User: What surface does this nanobody cover on its target, a YdhG-like domain-containing protein from Alphaproteobacteria?

Target: MSNESPFAILSGLLRPYAPQMTVKADTGETYLLEEERSEPKPQMFGKAQIGKRYTSLHLMGVYCRPELLDGMSDALRKRMQGKSCFNFTKAEQIPRAELERLIRRCYESL

Starting binder: QVQLVESGGGLVRTGGSLRLSCAASGSISNRNYFKWYRQAPGLQREWIATILTAKVILYASSVEGRFTGSRENEETVYLYLNNLEPEDTAVYYCEVRIFGSSAGYWGQGTQVTVSS

Computed backbone of the complex, before any changes:
Amino acid sequence: MSNESPFAILSGLLRPYAPQMTVKADTGETYLLEEERSEPKPQMFGKAQIGKRYTSLHLMGVYCRPELLDGMSDALRKRMQGKSCFNFTKAEQIPRAELERLIRRCYESL
Amino acid sequence: QVQLVESGGGLVRTGGSLRLSCAASGSISNRNYFKWYRQAPGLQREWIATILTAKVILYASSVEGRFTGSRENEETVYLYLNNLEPEDTAVYYCEVRIFGSSAGYWGQGTQVTVSS
């Protein structure tokens, strides 16, 4: 049953990592986690954000290590914009299990 | 310069197991990661595993559950091949890449042959 908004799904995938992070934003439209280490500078871990046309998930880990996307499904690949952003308009477009694994791997690669 | 040597290939019966090794020598950045590929005769080279860290290892669906990668250190990785089938017969290649680099270093490959 898929009655969650895309934002609720994406922010929910990030929320388990909050205890190890700084929550820089936690609004109804933005959920942003930043790594607590600052070398060489503070760095985003991930962000879920409602935009004008779509709801996005940004993952700095895949920007830094694009190899984390090896074996990525076509469904997720079609949502990718740039090097680290995934765009969705509907909850059913979100491959939750795949994104959950990807986010975990981003965290484990720190 | 970096040189890569794959080893551990050989002839094995269906259902058998092998351990492949990939060792880098020379001056290599410790910000590296390894990929495994294979190429059967007449086919395109197939990606089979990416070993980013000791804990972050990705597999192609064709081998997931049967093959296991591991990272011993910055210079050496393994690929454990279990429950081998004749379709796994191929030359297995290792690639090492440096984080941020567009090119990698390759070995000459090691032959794996699985007989019925």

Advisor: It covers a largely charged patch: target Glu67, Leu68, Arg105 and Glu108 in helices, and Arg65, Asp70 and Gly71 in loops. The binder, numbered sequentially, meets it with Tyr33 and Lys35 in CDR1, framework Trp47, Thr50, Leu52, Val56 and Leu58 in CDR2, and Phe99 in CDR3. All structures and binding effects here are predictions, so experiments might disagree. Each mutant is built from and compared with the incumbent, the best design so far.

User: Is the binder with K55R predicted to be weaker or stronger?

Advisor: Neither, so Lys55 stays. At this CDR2 position, lysine and arginine carry the same charge, and both only graze target Glu108.

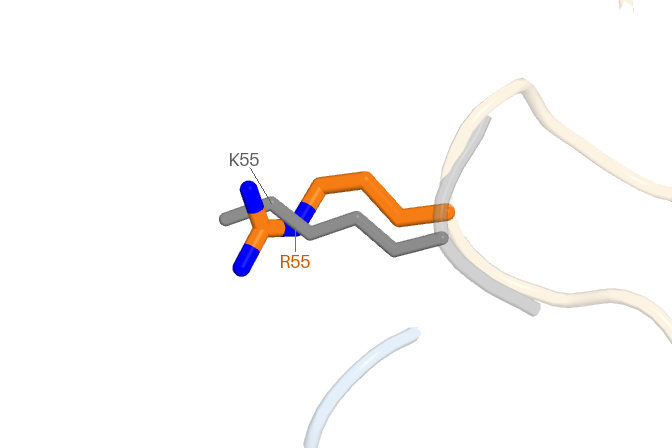
K55R, with the old side chain gray and the new orange; target residues, otherwise blue, are too distant to be drawn. Each close-up shows one of several predicted models, with close polar atoms joined by dashes; the text goes by what most predictions agree on, which may be fewer bonds.

User: What is the expected consequence of L52M?

Advisor: Reduced binding. Binder Leu52 rests against target Glu67 and Leu68, whereas the mutant cannot be placed reliably. Longer, more flexible methionine may fit this spot poorly.

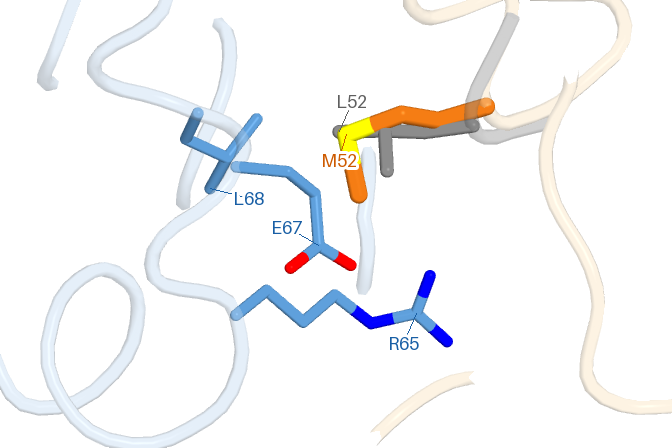
L52M beside target Arg65, Glu67 and Leu68.

User: Which word suits L52F/F99H, stronger or weaker?

Advisor: Weaker, as modelled. The leucine meets target Glu67 and Leu68, and binder Phe99 lies against target Arg65. Their replacements have no dependable placement, and neither can be blamed alone.

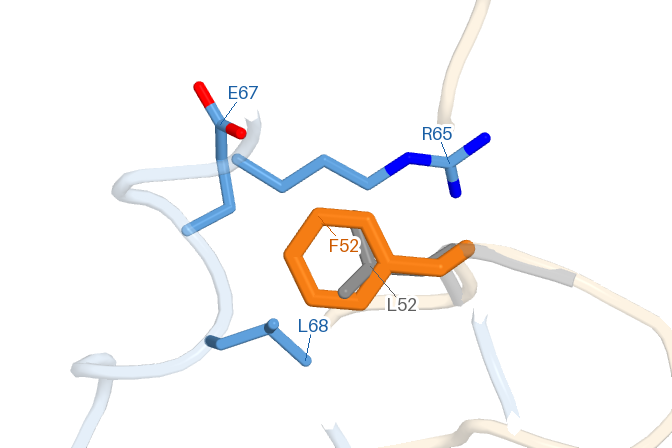
L52F, overlaid on the incumbent's pose, with target Arg65, Glu67 and Leu68.

User: Does V56H/L58H hold the target as well as before?

Advisor: No, it is predicted to hold less well. Binder Val56 touches target Arg105 and Glu108, while binder Leu58 covers target Leu68 and Asp70. The mutant's pose is uncertain, but polar histidines may substitute poorly for this hydrophobic pair.

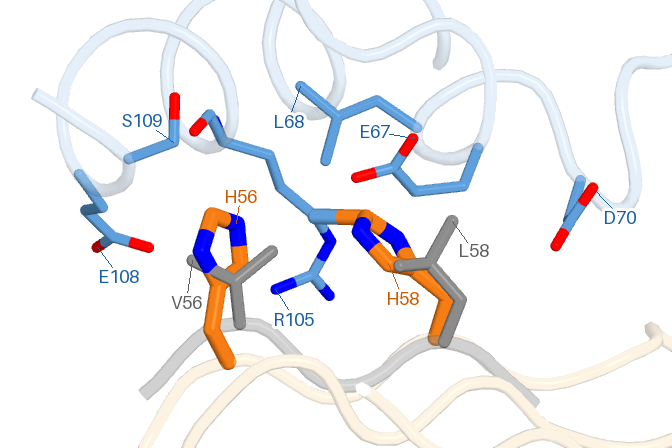
V56H/L58H with target Glu67, Leu68, Asp70, Arg105, Glu108 and Ser109.

User: Up, down or flat after A54N?

Advisor: Computed binding is flat, and Ala54 stays. Neither side chain at this CDR2 position makes steady contact with the target.

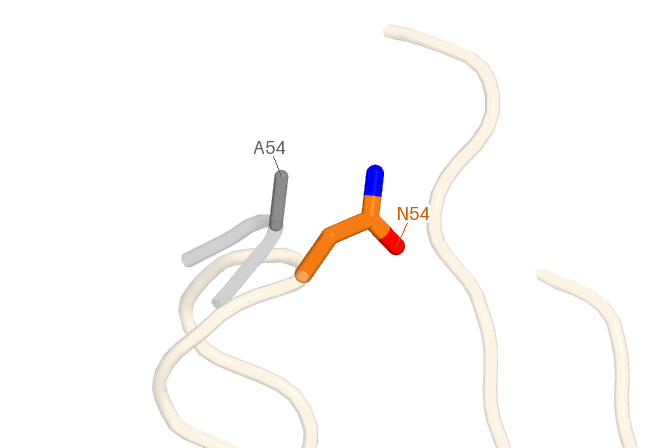
A54N, with no target residue near enough to draw.

User: Is binding preserved, improved or reduced following T50A/F99H?

Advisor: Reduced, in the prediction. Binder Thr50 hydrogen-bonds to target Asp70, and alanine lacks the necessary hydroxyl. However, the ring against target Arg65 changes too, and the new pose is unresolved, so the cause remains open.

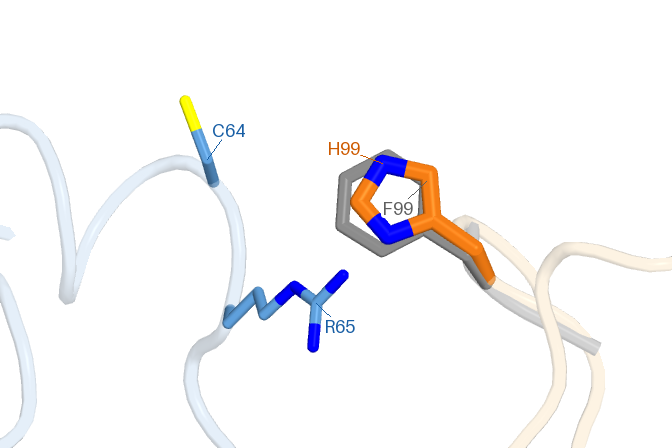
F99H, overlaid on the incumbent's pose, with target Cys64 and Arg65.

User: Weaker or stronger with Y33L/L52W?

Advisor: Predicted weaker. Binder Tyr33 lies against target Glu67 and hydrogen-bonds to it, and binder Leu52 touches the same glutamate. No trustworthy pose emerges for the mutant. Losing the hydroxyl, adding tryptophan's bulk, or both could matter.

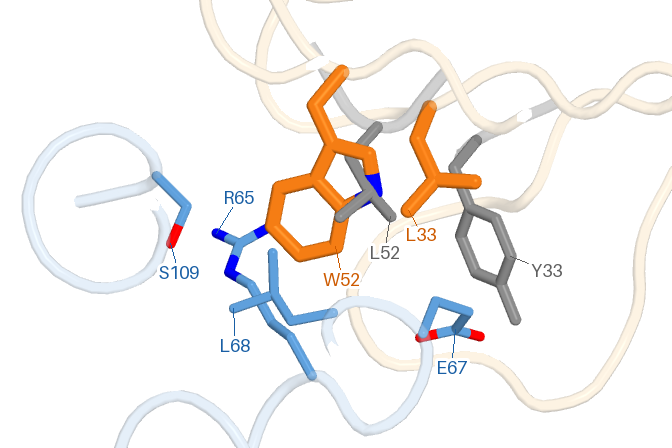
Y33L/L52W with target Arg65, Glu67, Leu68 and Ser109.

User: How would you summarise T50Y/F99I?

Advisor: Reduced binding is expected. A large ring replaces the threonine bonded to target Asp70, and isoleucine removes the aromatic face beside target Arg65. Either might hurt, but the new contacts are uncertain.

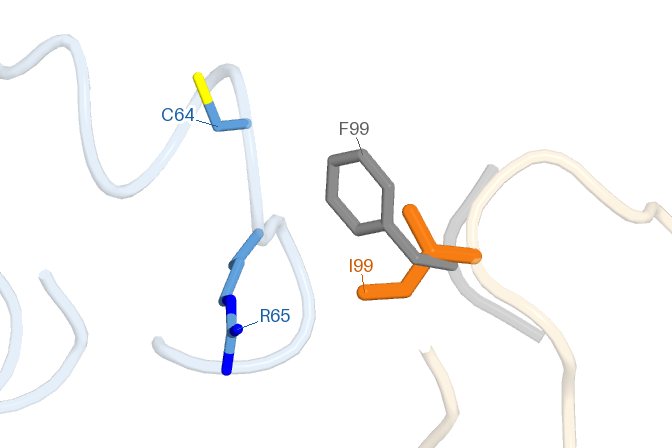
F99I, overlaid on the incumbent's pose, with target Cys64 and Arg65.

User: Pick the word for L52E: stronger or weaker?

Advisor: Weaker, by prediction. The mutant has no reliable pose, but glutamate in the leucine's place would plausibly repel target Glu67 and make a poor neighbour for hydrophobic target Leu68.

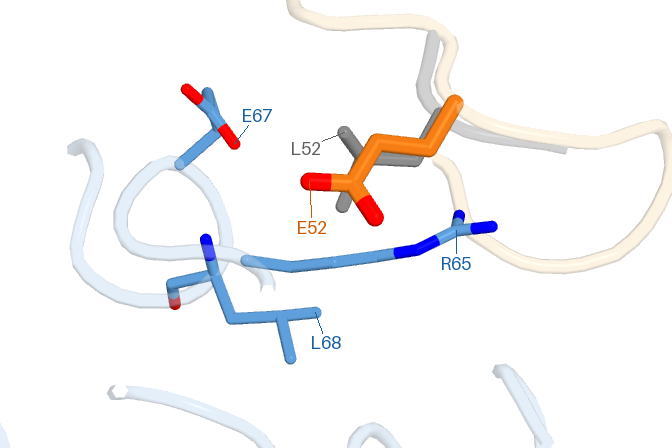
L52E, overlaid on the incumbent's pose, with target Arg65, Glu67 and Leu68.

User: Does T50N/L58V hold on as well as the incumbent?

Advisor: No, its modelled hold is weaker. Asparagine may not reproduce the threonine's hydrogen bond to target Asp70, and valine may fall short of target Leu68 and Asp70, which the leucine reaches. With the mutant's placement in doubt, both remain guesses.

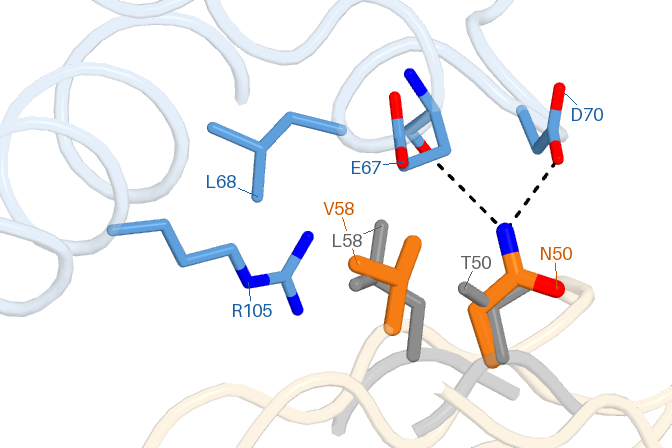
T50N/L58V with target Glu67, Leu68, Asp70 and Arg105.

User: Is binding up, down or flat after F99W?

Advisor: Flat in the model, so binder Phe99 stays. Both rings lean on target Arg65, suggesting that either aromatic face serves and extra size adds little.

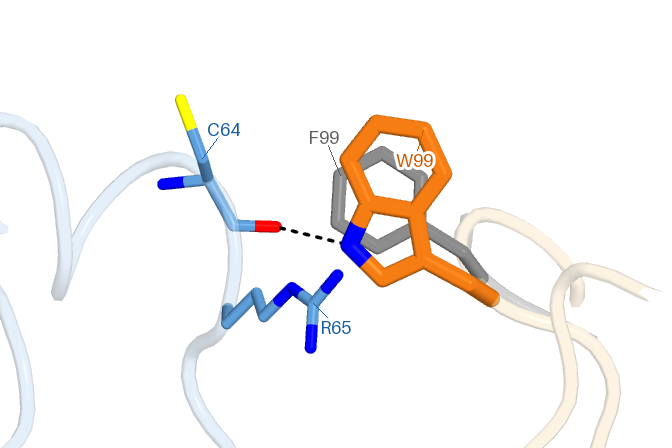
F99W beside target Cys64 and Arg65.

User: Does L52V preserve, improve or reduce binding?

Advisor: It improves predicted binding and becomes the incumbent. Where leucine touches target Glu67 and Leu68, valine rests on target Arg65, and binder Thr50 gains packing against target Asp70. A compact hydrophobic side chain may let CDR2 settle more snugly, which would fit the poorer results with longer replacements.

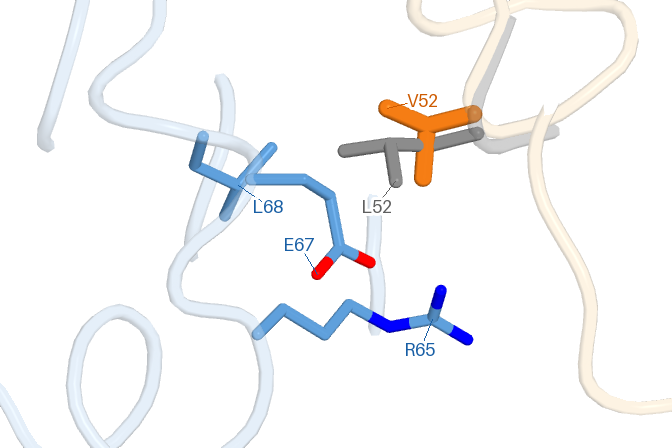
L52V beside target Arg65, Glu67 and Leu68.

User: Is the binder weaker or stronger with Y33H/K35N?

Advisor: Far weaker, as computed. In the incumbent, Tyr33 lies against target Glu67, and binder Lys35 forms a salt bridge with target Asp70. The mutant cannot be positioned with confidence. Neutral asparagine cannot keep that charge pair, though the histidine may contribute too.

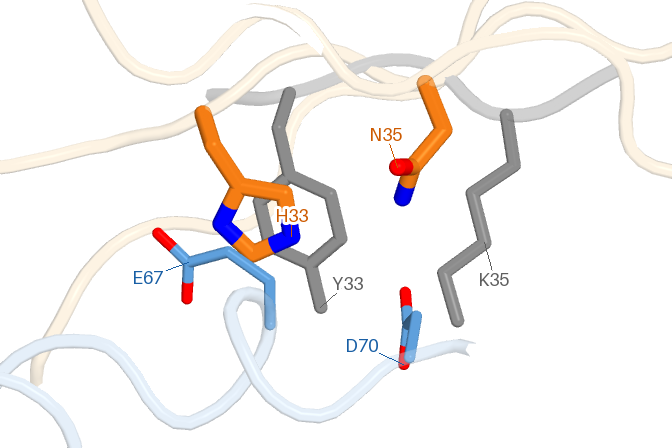
Y33H/K35N with target Glu67 and Asp70.

User: What is the consequence of K55R on this incumbent?

Advisor: Essentially unaltered predicted binding, so the lysine stays. It only brushes target Glu108, whereas arginine now forms a salt bridge there. The contacts do not explain why this brings no gain.

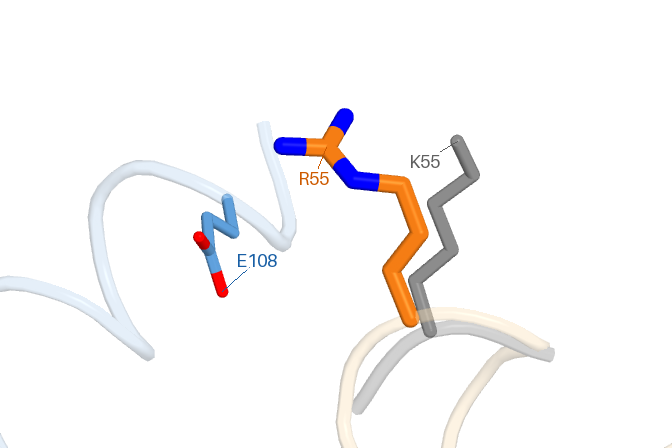
K55R beside target Glu108.

User: Which word fits Y33T, stronger or weaker?

Advisor: Stronger, by a large predicted margin, making this the new incumbent. Threonine keeps the tyrosine's packing on target Glu67 and hydrogen-bonds to both Glu67 and Arg65. Binder Thr50 now touches that glutamate too, and binder Arg31 gains a backbone hydrogen bond to target Arg65, although their positive charges come close. Removing the bulky ring while keeping a hydroxyl probably lets CDR1 draw nearer.

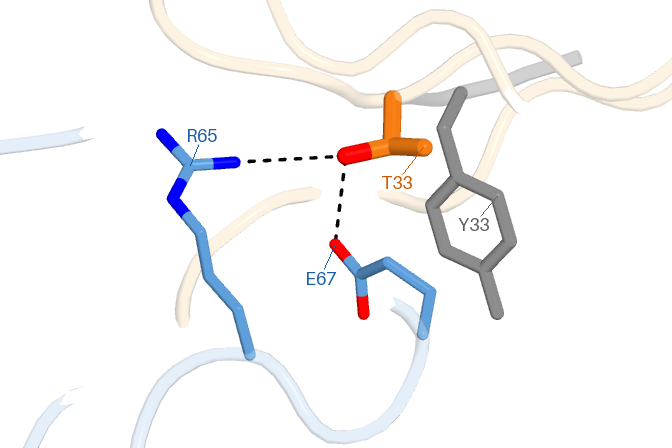
Y33T with target Arg65 and Glu67.

User: Does T53N/L58F still hold the target as well?

Advisor: Yes, and even better in the prediction, so both mutations are kept. In CDR2, Thr53 has no steady contact, whereas asparagine hydrogen-bonds to the backbone of target Glu108. Phenylalanine covers target Leu68, Asp70 and Arg105, as the leucine by now does, but with a broader face. Elsewhere, binder Lys35 and Arg97 gain contact with target Glu67, and binder Trp47 hydrogen-bonds to target Asp70, while binder Thr33 loses its bond to target Arg65. Neither mutation can be credited alone.

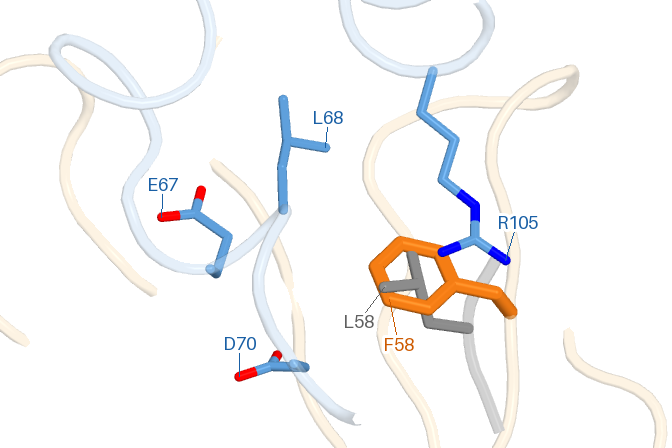
L58F with target Glu67, Leu68, Asp70 and Arg105.

User: Up, down or flat after R31G/T50Y?

Advisor: Sharply down, as modelled, and the pose changes. Binder Arg31 bonds through its backbone to target Arg65, but glycine merely skims target Met72, Ser73 and Asp74. Binder Thr50 touches target Glu67 and bonds to Asp70; tyrosine bonds to that aspartate's side chain and backbone but leaves the glutamate. The ring may push the binder out of place, or glycine may loosen CDR1.

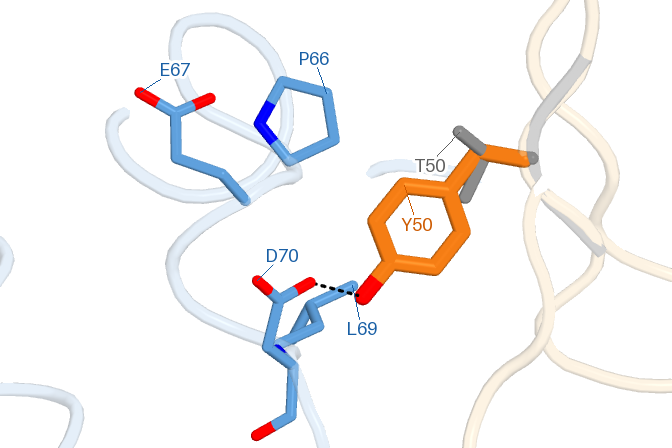
T50Y, with the incumbent overlaid on the new pose, beside target Pro66, Glu67, Leu69 and Asp70.

User: Is binding preserved, improved or reduced following K35H?

Advisor: Greatly reduced, by prediction. Binder Lys35 lies along target Glu67 and pairs with Asp70, while the mutant finds no convincing pose. Histidine is shorter and mostly neutral, so this single mutation suggests that lysine's reach and charge anchor the interface.

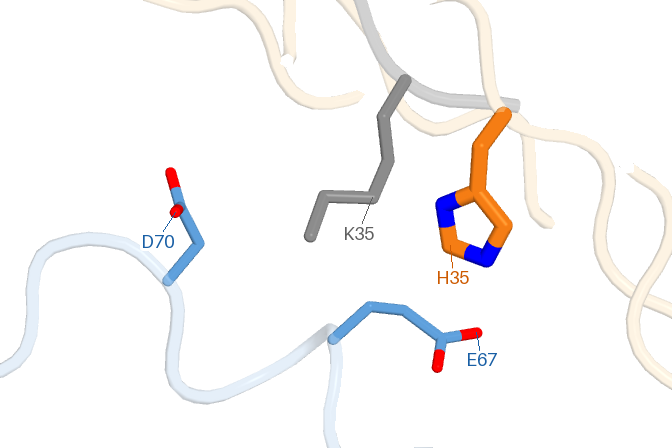
K35H with target Glu67 and Asp70.

User: Weaker or stronger with R31K?

Advisor: Neither, as computed, so binder Arg31 stays. Lysine avoids the close approach of like charges at target Arg65 and keeps the backbone hydrogen bond, which presumably matters more and which either residue can supply.

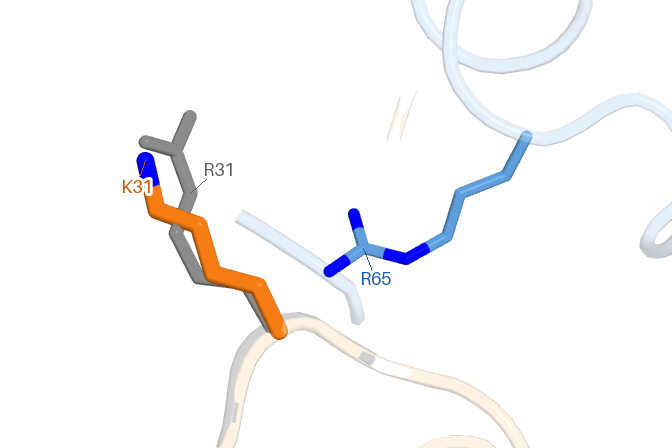
R31K beside target Arg65.

User: Which design is best overall, and what does this target want from a binder?

Advisor: The best carries Y33T/L52V/T53N/L58F. It is predicted to bind far better than the start, with a confidently modelled interface.

Final binder: QVQLVESGGGLVRTGGSLRLSCAASGSISNRNTFKWYRQAPGLQREWIATIVNAKVIFYASSVEGRFTGSRENEETVYLYLNNLEPEDTAVYYCEVRIFGSSAGYWGQGTQVTVSS

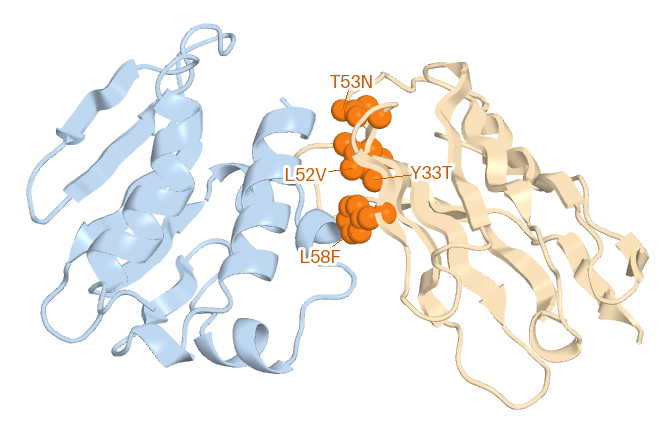
The final complex, with the target pale blue, the binder pale orange and the mutated side chains as orange spheres.

The predictions favor a binder built around the target's acidic Glu67 and Asp70. Binder Lys35 supplies the salt bridge, Thr33 and Thr50 offer small hydroxyl-bearing side chains, and Trp47 covers target Asp70 and Gly71. Target Arg65 is met by the binder's compact Val52, an aromatic ring at 99 and the backbone at 31. Toward target Leu68, Arg105 and Glu108, the favored binder combination is hydrophobic Val56 and Phe58 with hydrogen-bonding Asn53.

They disfavor replacing binder Lys35 or putting a long or acidic side chain at 52. Replacing Thr50, adding histidines at 56 and 58, shortening 58, or using histidine or isoleucine at 99 also looks unfavorable, though that evidence comes only from double mutants. The substitutions A54N, K55R and R31K make little predicted difference.